The target is an OTU domain-containing protein from the fungus Rhizopus microsporus, and the binder is a 65-residue miniprotein.

Target sequence: MSITYENNEHAGIVSSFCQDFGAGFEKVAKVYSLDADGNCGYRAISMAVYGSQNSWKEVKEQMLKTYQKYKDALYANRVEDNDIFEKSLSCNLSPCPIQYWLNATDCPQIAADAFIRGIAVFSKTSFNGKPFKTSSLFAPLASELTNYTVINILLDHNHFYLIETTRTKTGRP

Starting binder: MDEKDYRKLLEEHLEAAEHNDSVDIEMVPGYRIIADISDMSIEEKRELVTALMEERREYLKRLFR

In silico complex, binder last:
Amino acid sequence: MSITYENNEHAGIVSSFCQDFGAGFEKVAKVYSLDADGNCGYRAISMAVYGSQNSWKEVKEQMLKTYQKYKDALYANRVEDNDIFEKSLSCNLSPCPIQYWLNATDCPQIAADAFIRGIAVFSKTSFNGKPFKTSSLFAPLASELTNYTVINILLDHNHFYLIETTRTKTGRP
Amino acid sequence: MDEKDYRKLLEEHLEAAEHNDSVDIEMVPGYRIIADISDMSIEEKRELVTALMEERREYLKRLFR
């Protein structure tokens, strides 16, 4: 089910991001609800790349091929355990075991390279008991392209959502 | 990264935070973390930058163990 600002609890989360966005953050216009089966990160990428969350297995296949191609180069020191990581990208289970969920620190770079897209992962965390907003930005490294579109992902309570942003024409959000 | 290099990089980020509304920390090539600090006091900015740089240090230790 696709979830929009007007109709669900995610609108509150998205409005909070919009209210607190500074440099590097953009207003969120839409939030897509993805199946919560442990594959939601791959489903988010599938929606952005293929227009449907249902091609998440193809997403994992392309990421696995990209990882294998560059594991001794671009990724040589990026993952803790190469065998476990390859198993995670090879897993086609639904629900997906938690150890094979998309890792928000390791997987986005590979997805960026596999699809030649930027990946932005937005999250709300806390510091000294106060909430604050962060984004993690991953640029494709396997391509010489400097003009790529960005897949925007919200991470909230261990669940990934695909989001669409409202871009402003000025440089600072 | 040895302790001297870490402290130099930390001081660079601390100084930058005093003059900016955001922190922009490159974890590794191609991967950056950005945090909005526009509503923080100078002391809060320094505390957050220090915490993020320690998180960066721990992330790098995980990658290279």

Let's look at the site. On the target, the centre is a stretch of strand running from Phe127 to Phe138. It offers greasy rings at Phe127, Phe132 and Phe138, and positive charges at Lys130 and Lys133. Loop residues such as Arg78 and Ala139 sit around it.

The binder meets this with two elements. Its second strand, around residues 31 to 36, lies along the target's strand, and the two backbones hydrogen-bond to each other. Its second helix sets Glu47, Leu48 and Ala51 against Phe127, while Glu44 forms a salt bridge with Lys130.

All of this is modelled: the structures and the changes in binding are computed, and nothing here has been measured. Each mutant is compared with the baseline, the best design so far, and takes its place only if it ranks higher.

## Position 48

Our first mutant is Leu48→Glu, on the second helix, and it scores below the baseline. Leu48 packs against the target's Phe127 and Phe132. With glutamate there, the model no longer settles on a placement it trusts. A likely reason is charge: an acid is a poor partner for two greasy rings. The leucine stays.

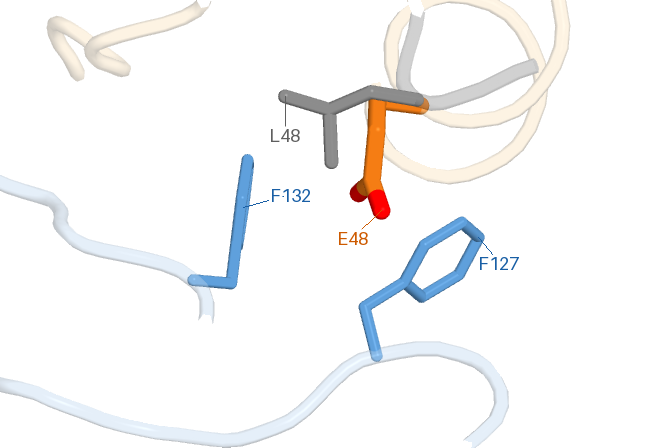
Leu48→Glu beside target residues Phe127 and Phe132, with the old side chain gray, the new one orange and the target's residues blue. Here and below, any dashes link polar atoms that lie close in one sampled model; the description keeps to bonds found in a majority of the models.

## Position 63

Leu63→Trp, near the end of the same helix, ranks level with the baseline. Leucine rests against the target's Arg78, and so does tryptophan. The larger ring perhaps finds little extra to touch. The baseline is unchanged.

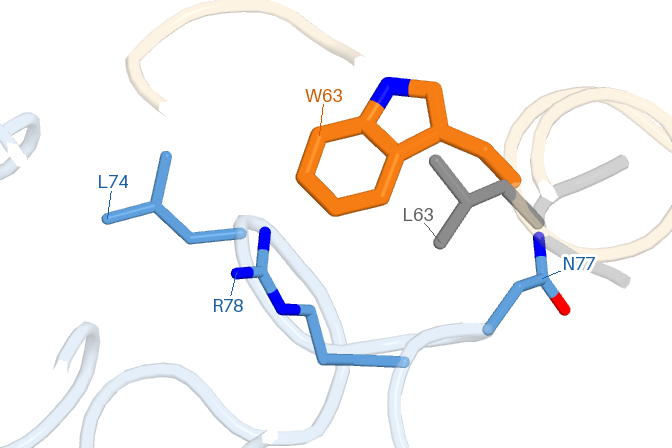
Leu63→Trp near target residues Leu74, Asn77 and Arg78, with the old binder laid onto the new pose.

## Position 30

Next comes Gly30→Tyr, in the loop just before the second strand. This mutant is predicted to bind far more weakly. Gly30 has no side chain, and its backbone hydrogen-bonds to the backbone of the target's Ala139. With tyrosine, no trustworthy placement emerges. Size is the probable problem, since a bulky ring arrives where the chain runs close to the target. Glycine is kept.

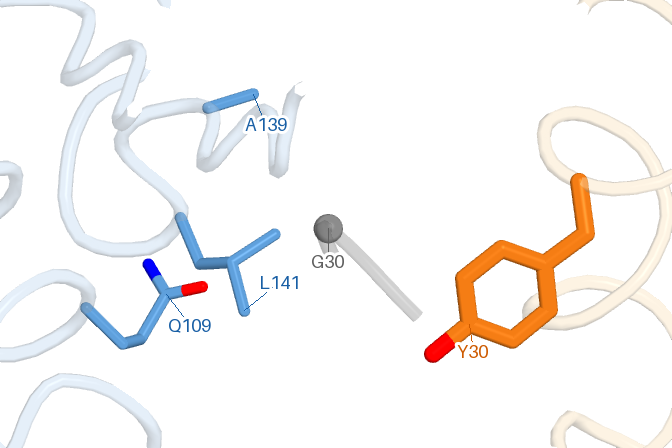
Gly30→Tyr near target residues Gln109, Ala139 and Leu141, with the mutant laid onto the earlier design's pose.

## Positions 10, 22 and 33

Here three replacements come together: Leu10→Ala/Ser22→Thr/Ile33→Val. The mutant ranks lower than the baseline. Leu10 and Ser22 have no steady contact with the target, and Ile33 only grazes Ser135 and Ser136. The contacts therefore don't explain the drop, and we can't say which replacement is to blame. None is carried forward.

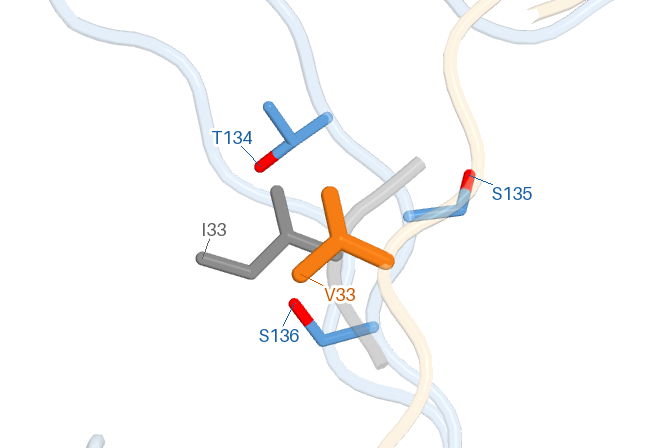
Ile33→Val near target residues Thr134, Ser135 and Ser136.

## Position 59

Tyr59→Asp, on the outer part of the second helix, makes the modelled interface deteriorate badly. Yet Tyr59 has only a light brush with the target's Arg78 and Thr105. Aspartate gives up the ring and adds a negative charge, but such slight contacts can't account for so large a fall. The tyrosine remains.

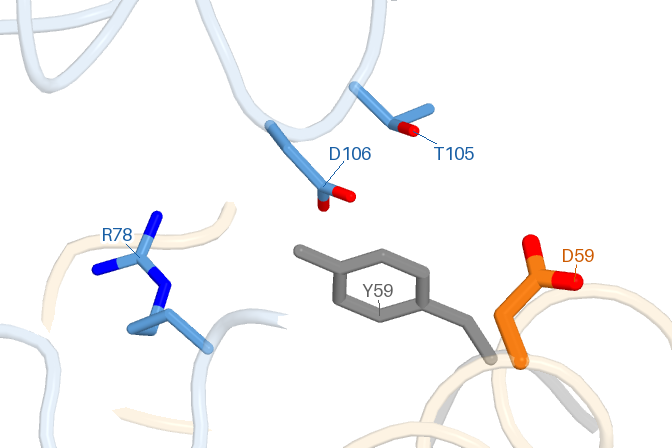
Tyr59→Asp near target residues Arg78, Thr105 and Asp106, with the mutant laid onto the earlier design's pose.

## Positions 34, 35 and 36

Now the middle of the second strand: Ile34→Val/Ala35→Ile/Asp36→Ser. Together these score below the baseline. Ile34 packs against the target's Leu137, Ala35 against Phe132, and the backbones of residues 34 and 36 pair with Ser135 and Lys133. The mutant yields no dependable pose. Changing the size of side chains in so close a pairing may disturb it, though the replacements aren't separated. All three original residues stay.

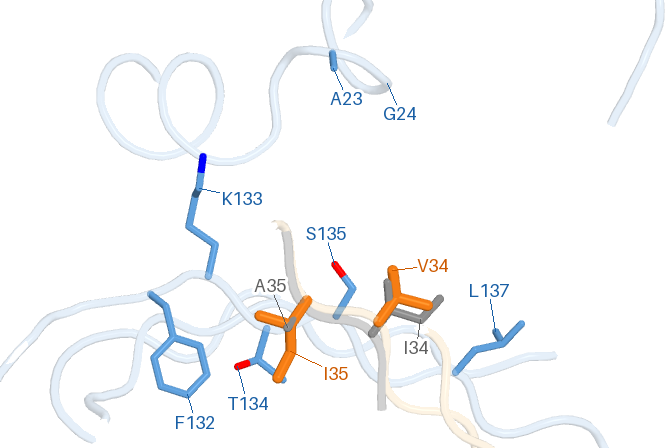
Ile34→Val and Ala35→Ile near target residues including Phe132, Ser135 and Leu137.

## Positions 25, 31 and 33

Another trio: Ile25→Val/Tyr31→Gly/Ile33→Val. It ranks far lower. Ile25 has no steady target contact and Ile33 very little, but Tyr31 packs on Ser136 and Phe138. Glycine removes that whole side chain, which may be much of the loss; the combination can't prove it. The baseline still stands.

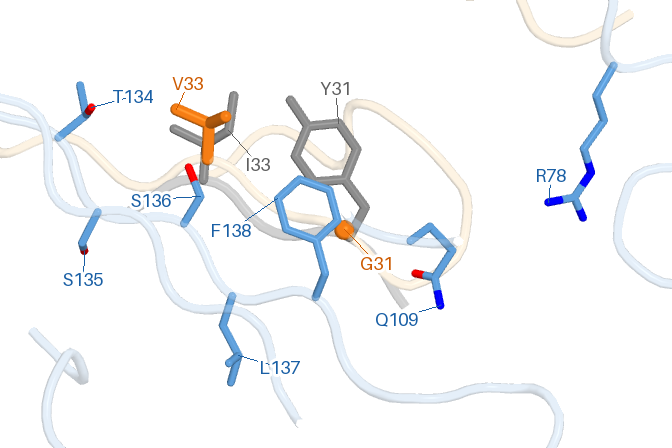
Tyr31→Gly and Ile33→Val near target residues including Ser136 and Phe138.

## Position 40

Met40→Phe sits in the loop between the second strand and the second helix. It scores far above the baseline. Methionine has no steady contact with the target, whereas phenylalanine packs on Lys130 and Phe132. A flat, greasy ring plausibly suits another ring and the long side chain of a lysine. Phe40 joins the baseline.

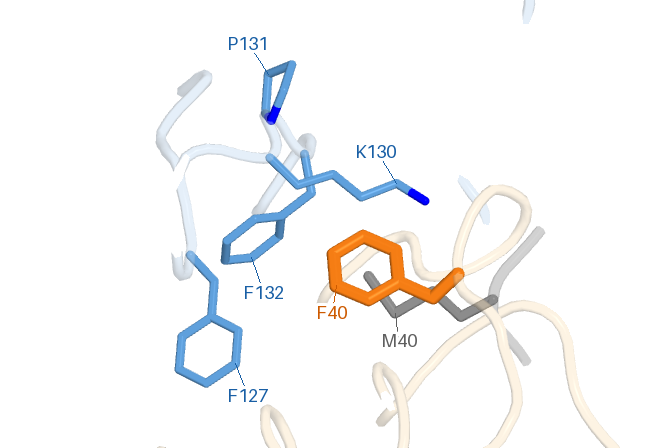
Met40→Phe near target residues Phe127, Lys130, Pro131 and Phe132.

## Position 42

With Phe40 in place, Ile42→Val on the second helix changes the ranking hardly at all. Neither side chain makes steady contact with the target, and the two are alike in size and greasiness. Isoleucine is retained.

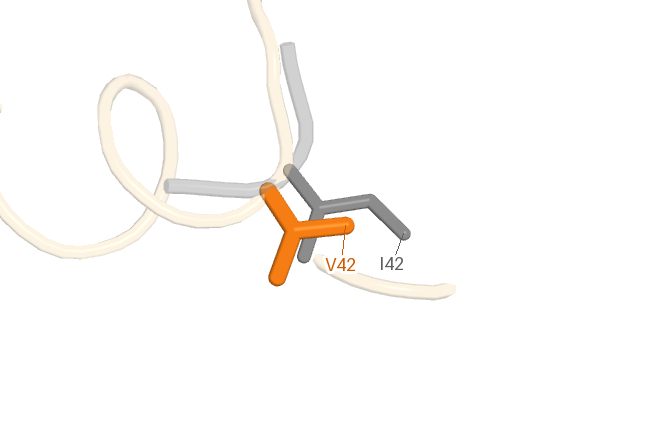
Ile42→Val, with no target residue close enough to be drawn.

## Position 31

Back to the second strand, with Tyr31→Leu. This mutant is predicted to bind more tightly than the baseline. Tyrosine packs on Phe138 in the current model, and leucine packs on both Phe138 and Ser136. Elsewhere, the backbone of Pro29 gains a hydrogen bond to Arg78, while Ile34 loses its packing on Leu137. Leucine's purely greasy side chain may suit Phe138 better. Leu31 is carried forward.

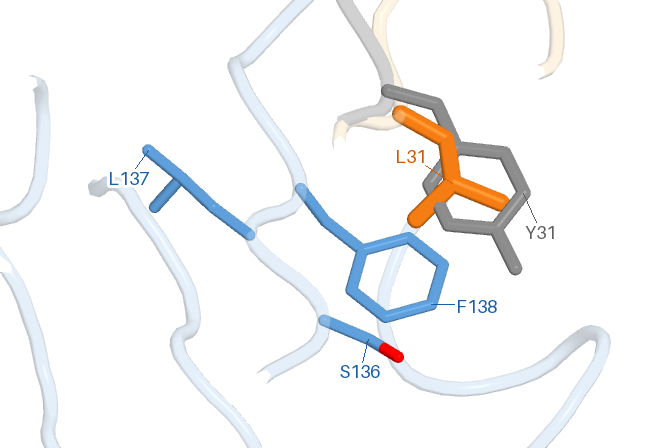
Tyr31→Leu near target residues Ser136, Leu137 and Phe138.

## Positions 32, 33 and 59

Arg32→Ile/Ile33→Phe/Tyr59→Arg is next, and the modelled interface improves again. Residue 32 keeps its backbone pairing with Leu137, though arginine's packing on Leu137 and Pro173 goes. Phe33 now packs on Thr134, where isoleucine only skimmed the neighbouring serines. Residue 59 has no steady contact either way. Phe33's larger surface may help, but the credit can't be divided. All three replacements enter the baseline.

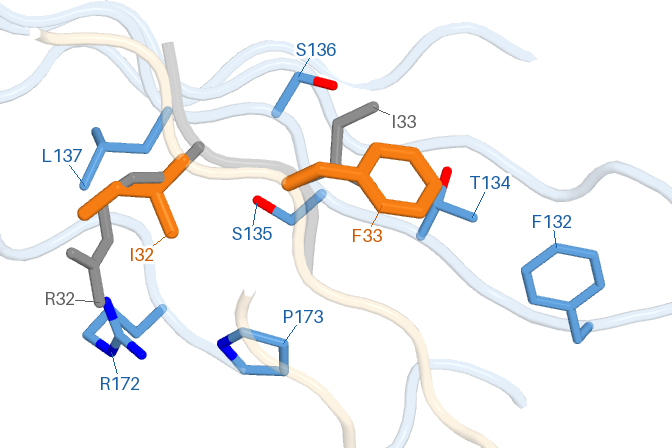
Arg32→Ile and Ile33→Phe near target residues including Thr134, Leu137 and Pro173.

## Position 30 again

Gly30→Ser is a much smaller step than tyrosine, and it still ranks below the baseline. The backbone pairing with Ala139 survives, and serine even adds a hydrogen bond to Gln109 and packing on Leu141. Meanwhile Asp24 loses its salt bridge with Arg172, Pro29 its hydrogen bond to Arg78, and Leu31 its packing on Ser136. Perhaps even a small side chain unsettles this tight spot. Glycine stays.

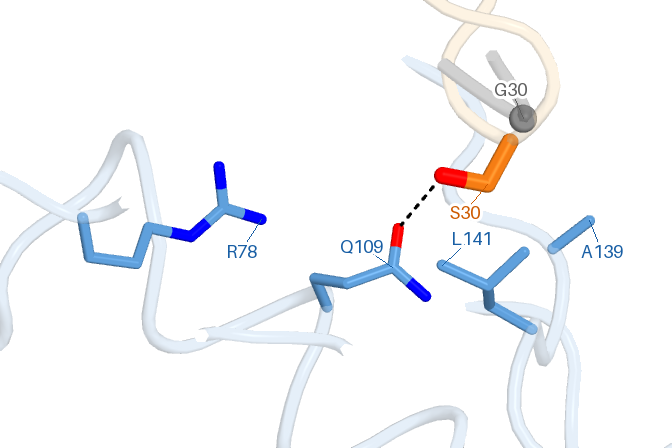
Gly30→Ser near target residues Arg78, Gln109, Ala139 and Leu141.

## Position 28

Val28→Met, at the end of the first strand, comes out even with the baseline. Both side chains pack on the target's Arg78, and both are greasy. Leu31's contact with Ser136 drops out, without visible cost. Valine remains.

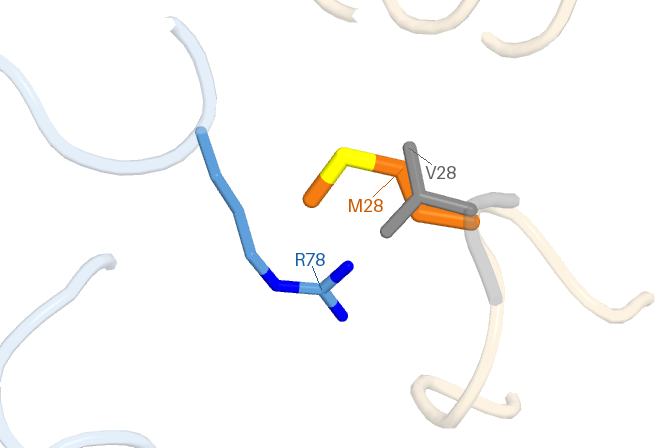
Val28→Met near target residue Arg78.

## Position 58

Glu58→Arg, on the second helix, also makes no real difference. Glutamate touches nothing steadily; arginine forms a salt bridge with the target's Glu80. Opposite charges attract, but a surface salt bridge may repay little. The baseline doesn't move.

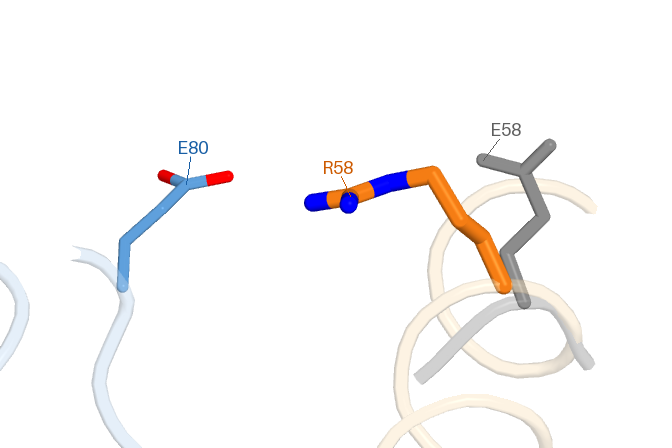
Glu58→Arg near target residue Glu80.

## Positions 33, 39 and 40

In Phe33→Thr/Asp39→Met/Phe40→Tyr, two residues already carried forward are replaced. The mutant ranks far below the baseline. Thr33 swaps packing on Thr134 for a hydrogen bond to Ser136. Met39 keeps the backbone hydrogen bond to Lys130 and packs on Pro131. Tyr40 gains hydrogen bonds but no longer packs on Phe132. The whole pose shifts, and Asp24 loses its salt bridge with Arg172. Losing greasy surface may matter, but no single replacement can be blamed.

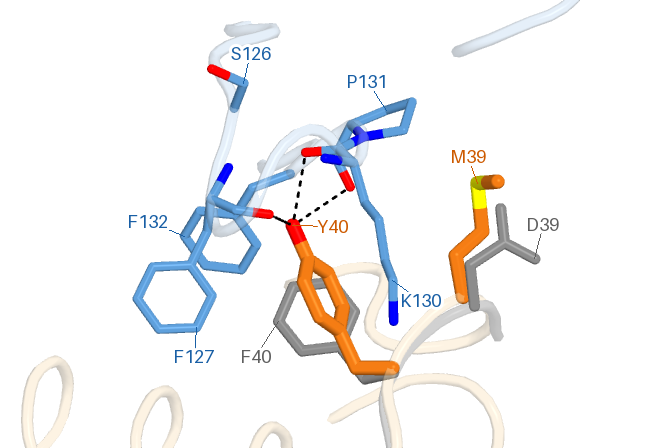
Phe40→Tyr and Asp39→Met near target residues including Phe127, Lys130 and Phe132, with the old binder laid onto the new pose.

## Position 62

Arg62→Lys, late in the second helix, is a near tie. Arginine only grazes the target's Asn77, and lysine grazes Asn77 and Glu80. The positive charge is preserved, and little depends on it in this pose. Arginine is kept.

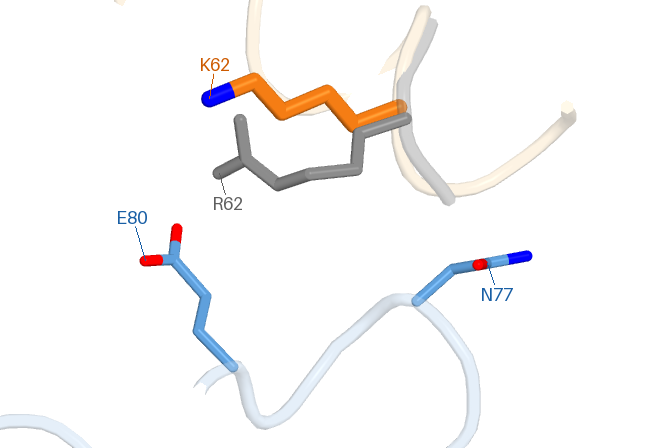
Arg62→Lys near target residues Asn77 and Glu80.

## Position 39

Last, Asp39→Glu in the loop beside Phe40. It scores about the same as the baseline. The hydrogen bond to Lys130 comes from the binder's backbone, so it persists, and the charge is unchanged. Ile34 loses its packing on Arg172 and Pro173, with no clear effect. Aspartate stays.

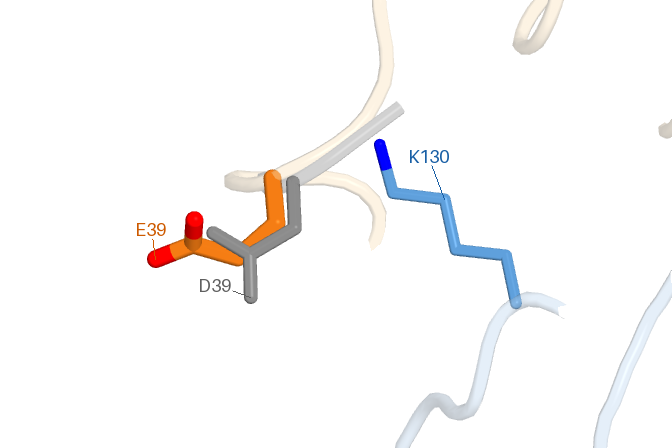
Asp39→Glu near target residue Lys130.

## The final design

The best design is therefore the start plus Tyr31→Leu, Arg32→Ile, Ile33→Phe, Met40→Phe and Tyr59→Arg. It ranks far higher than the start, with a confidently predicted interface.

Final binder: MDEKDYRKLLEEHLEAAEHNDSVDIEMVPGLIFIADISDFSIEEKRELVTALMEERRERLKRLFR

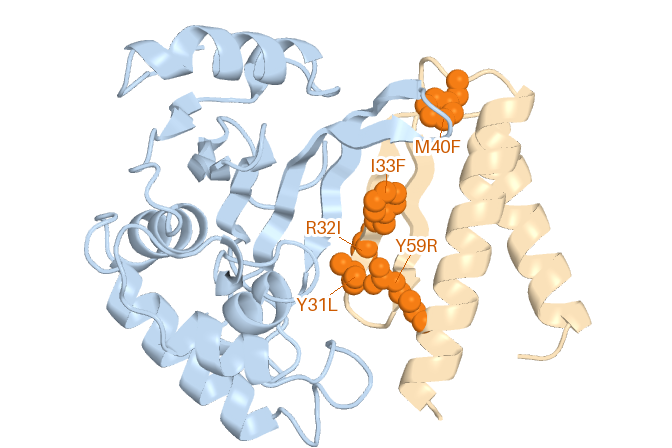
The whole final complex, with the target pale blue, the binder pale orange and the side chains that differ from the start as orange spheres.

## What this target wants

The predictions favor a binder strand paired with the target's strand from Lys133 to Ala139, and greasy side chains over its phenylalanines. Position 40 wants a phenylalanine against Lys130 and Phe132, the clearest single gain. Position 48 wants a greasy residue such as leucine on Phe127 and Phe132, not an acid. Position 31 favors leucine against Phe138 over tyrosine.

Position 30 should stay glycine, since both tyrosine and serine rank lower there. Phenylalanine at 33 looks promising, but it was only ever changed in company. The same doubt covers residues 34 to 36, where keeping Ile, Ala and Asp is the cautious choice. In the final model, Asp36 and Glu44 also form salt bridges with Lys133 and Lys130, which suits acids facing this positive patch.

Avoid aspartate at 59. Positions 28, 39, 42, 58, 62 and 63 tolerate the single replacements tried, so they offer freedom more than gain. And a new contact alone is no promise of tighter predicted binding, as Ser30 and Arg58 both show.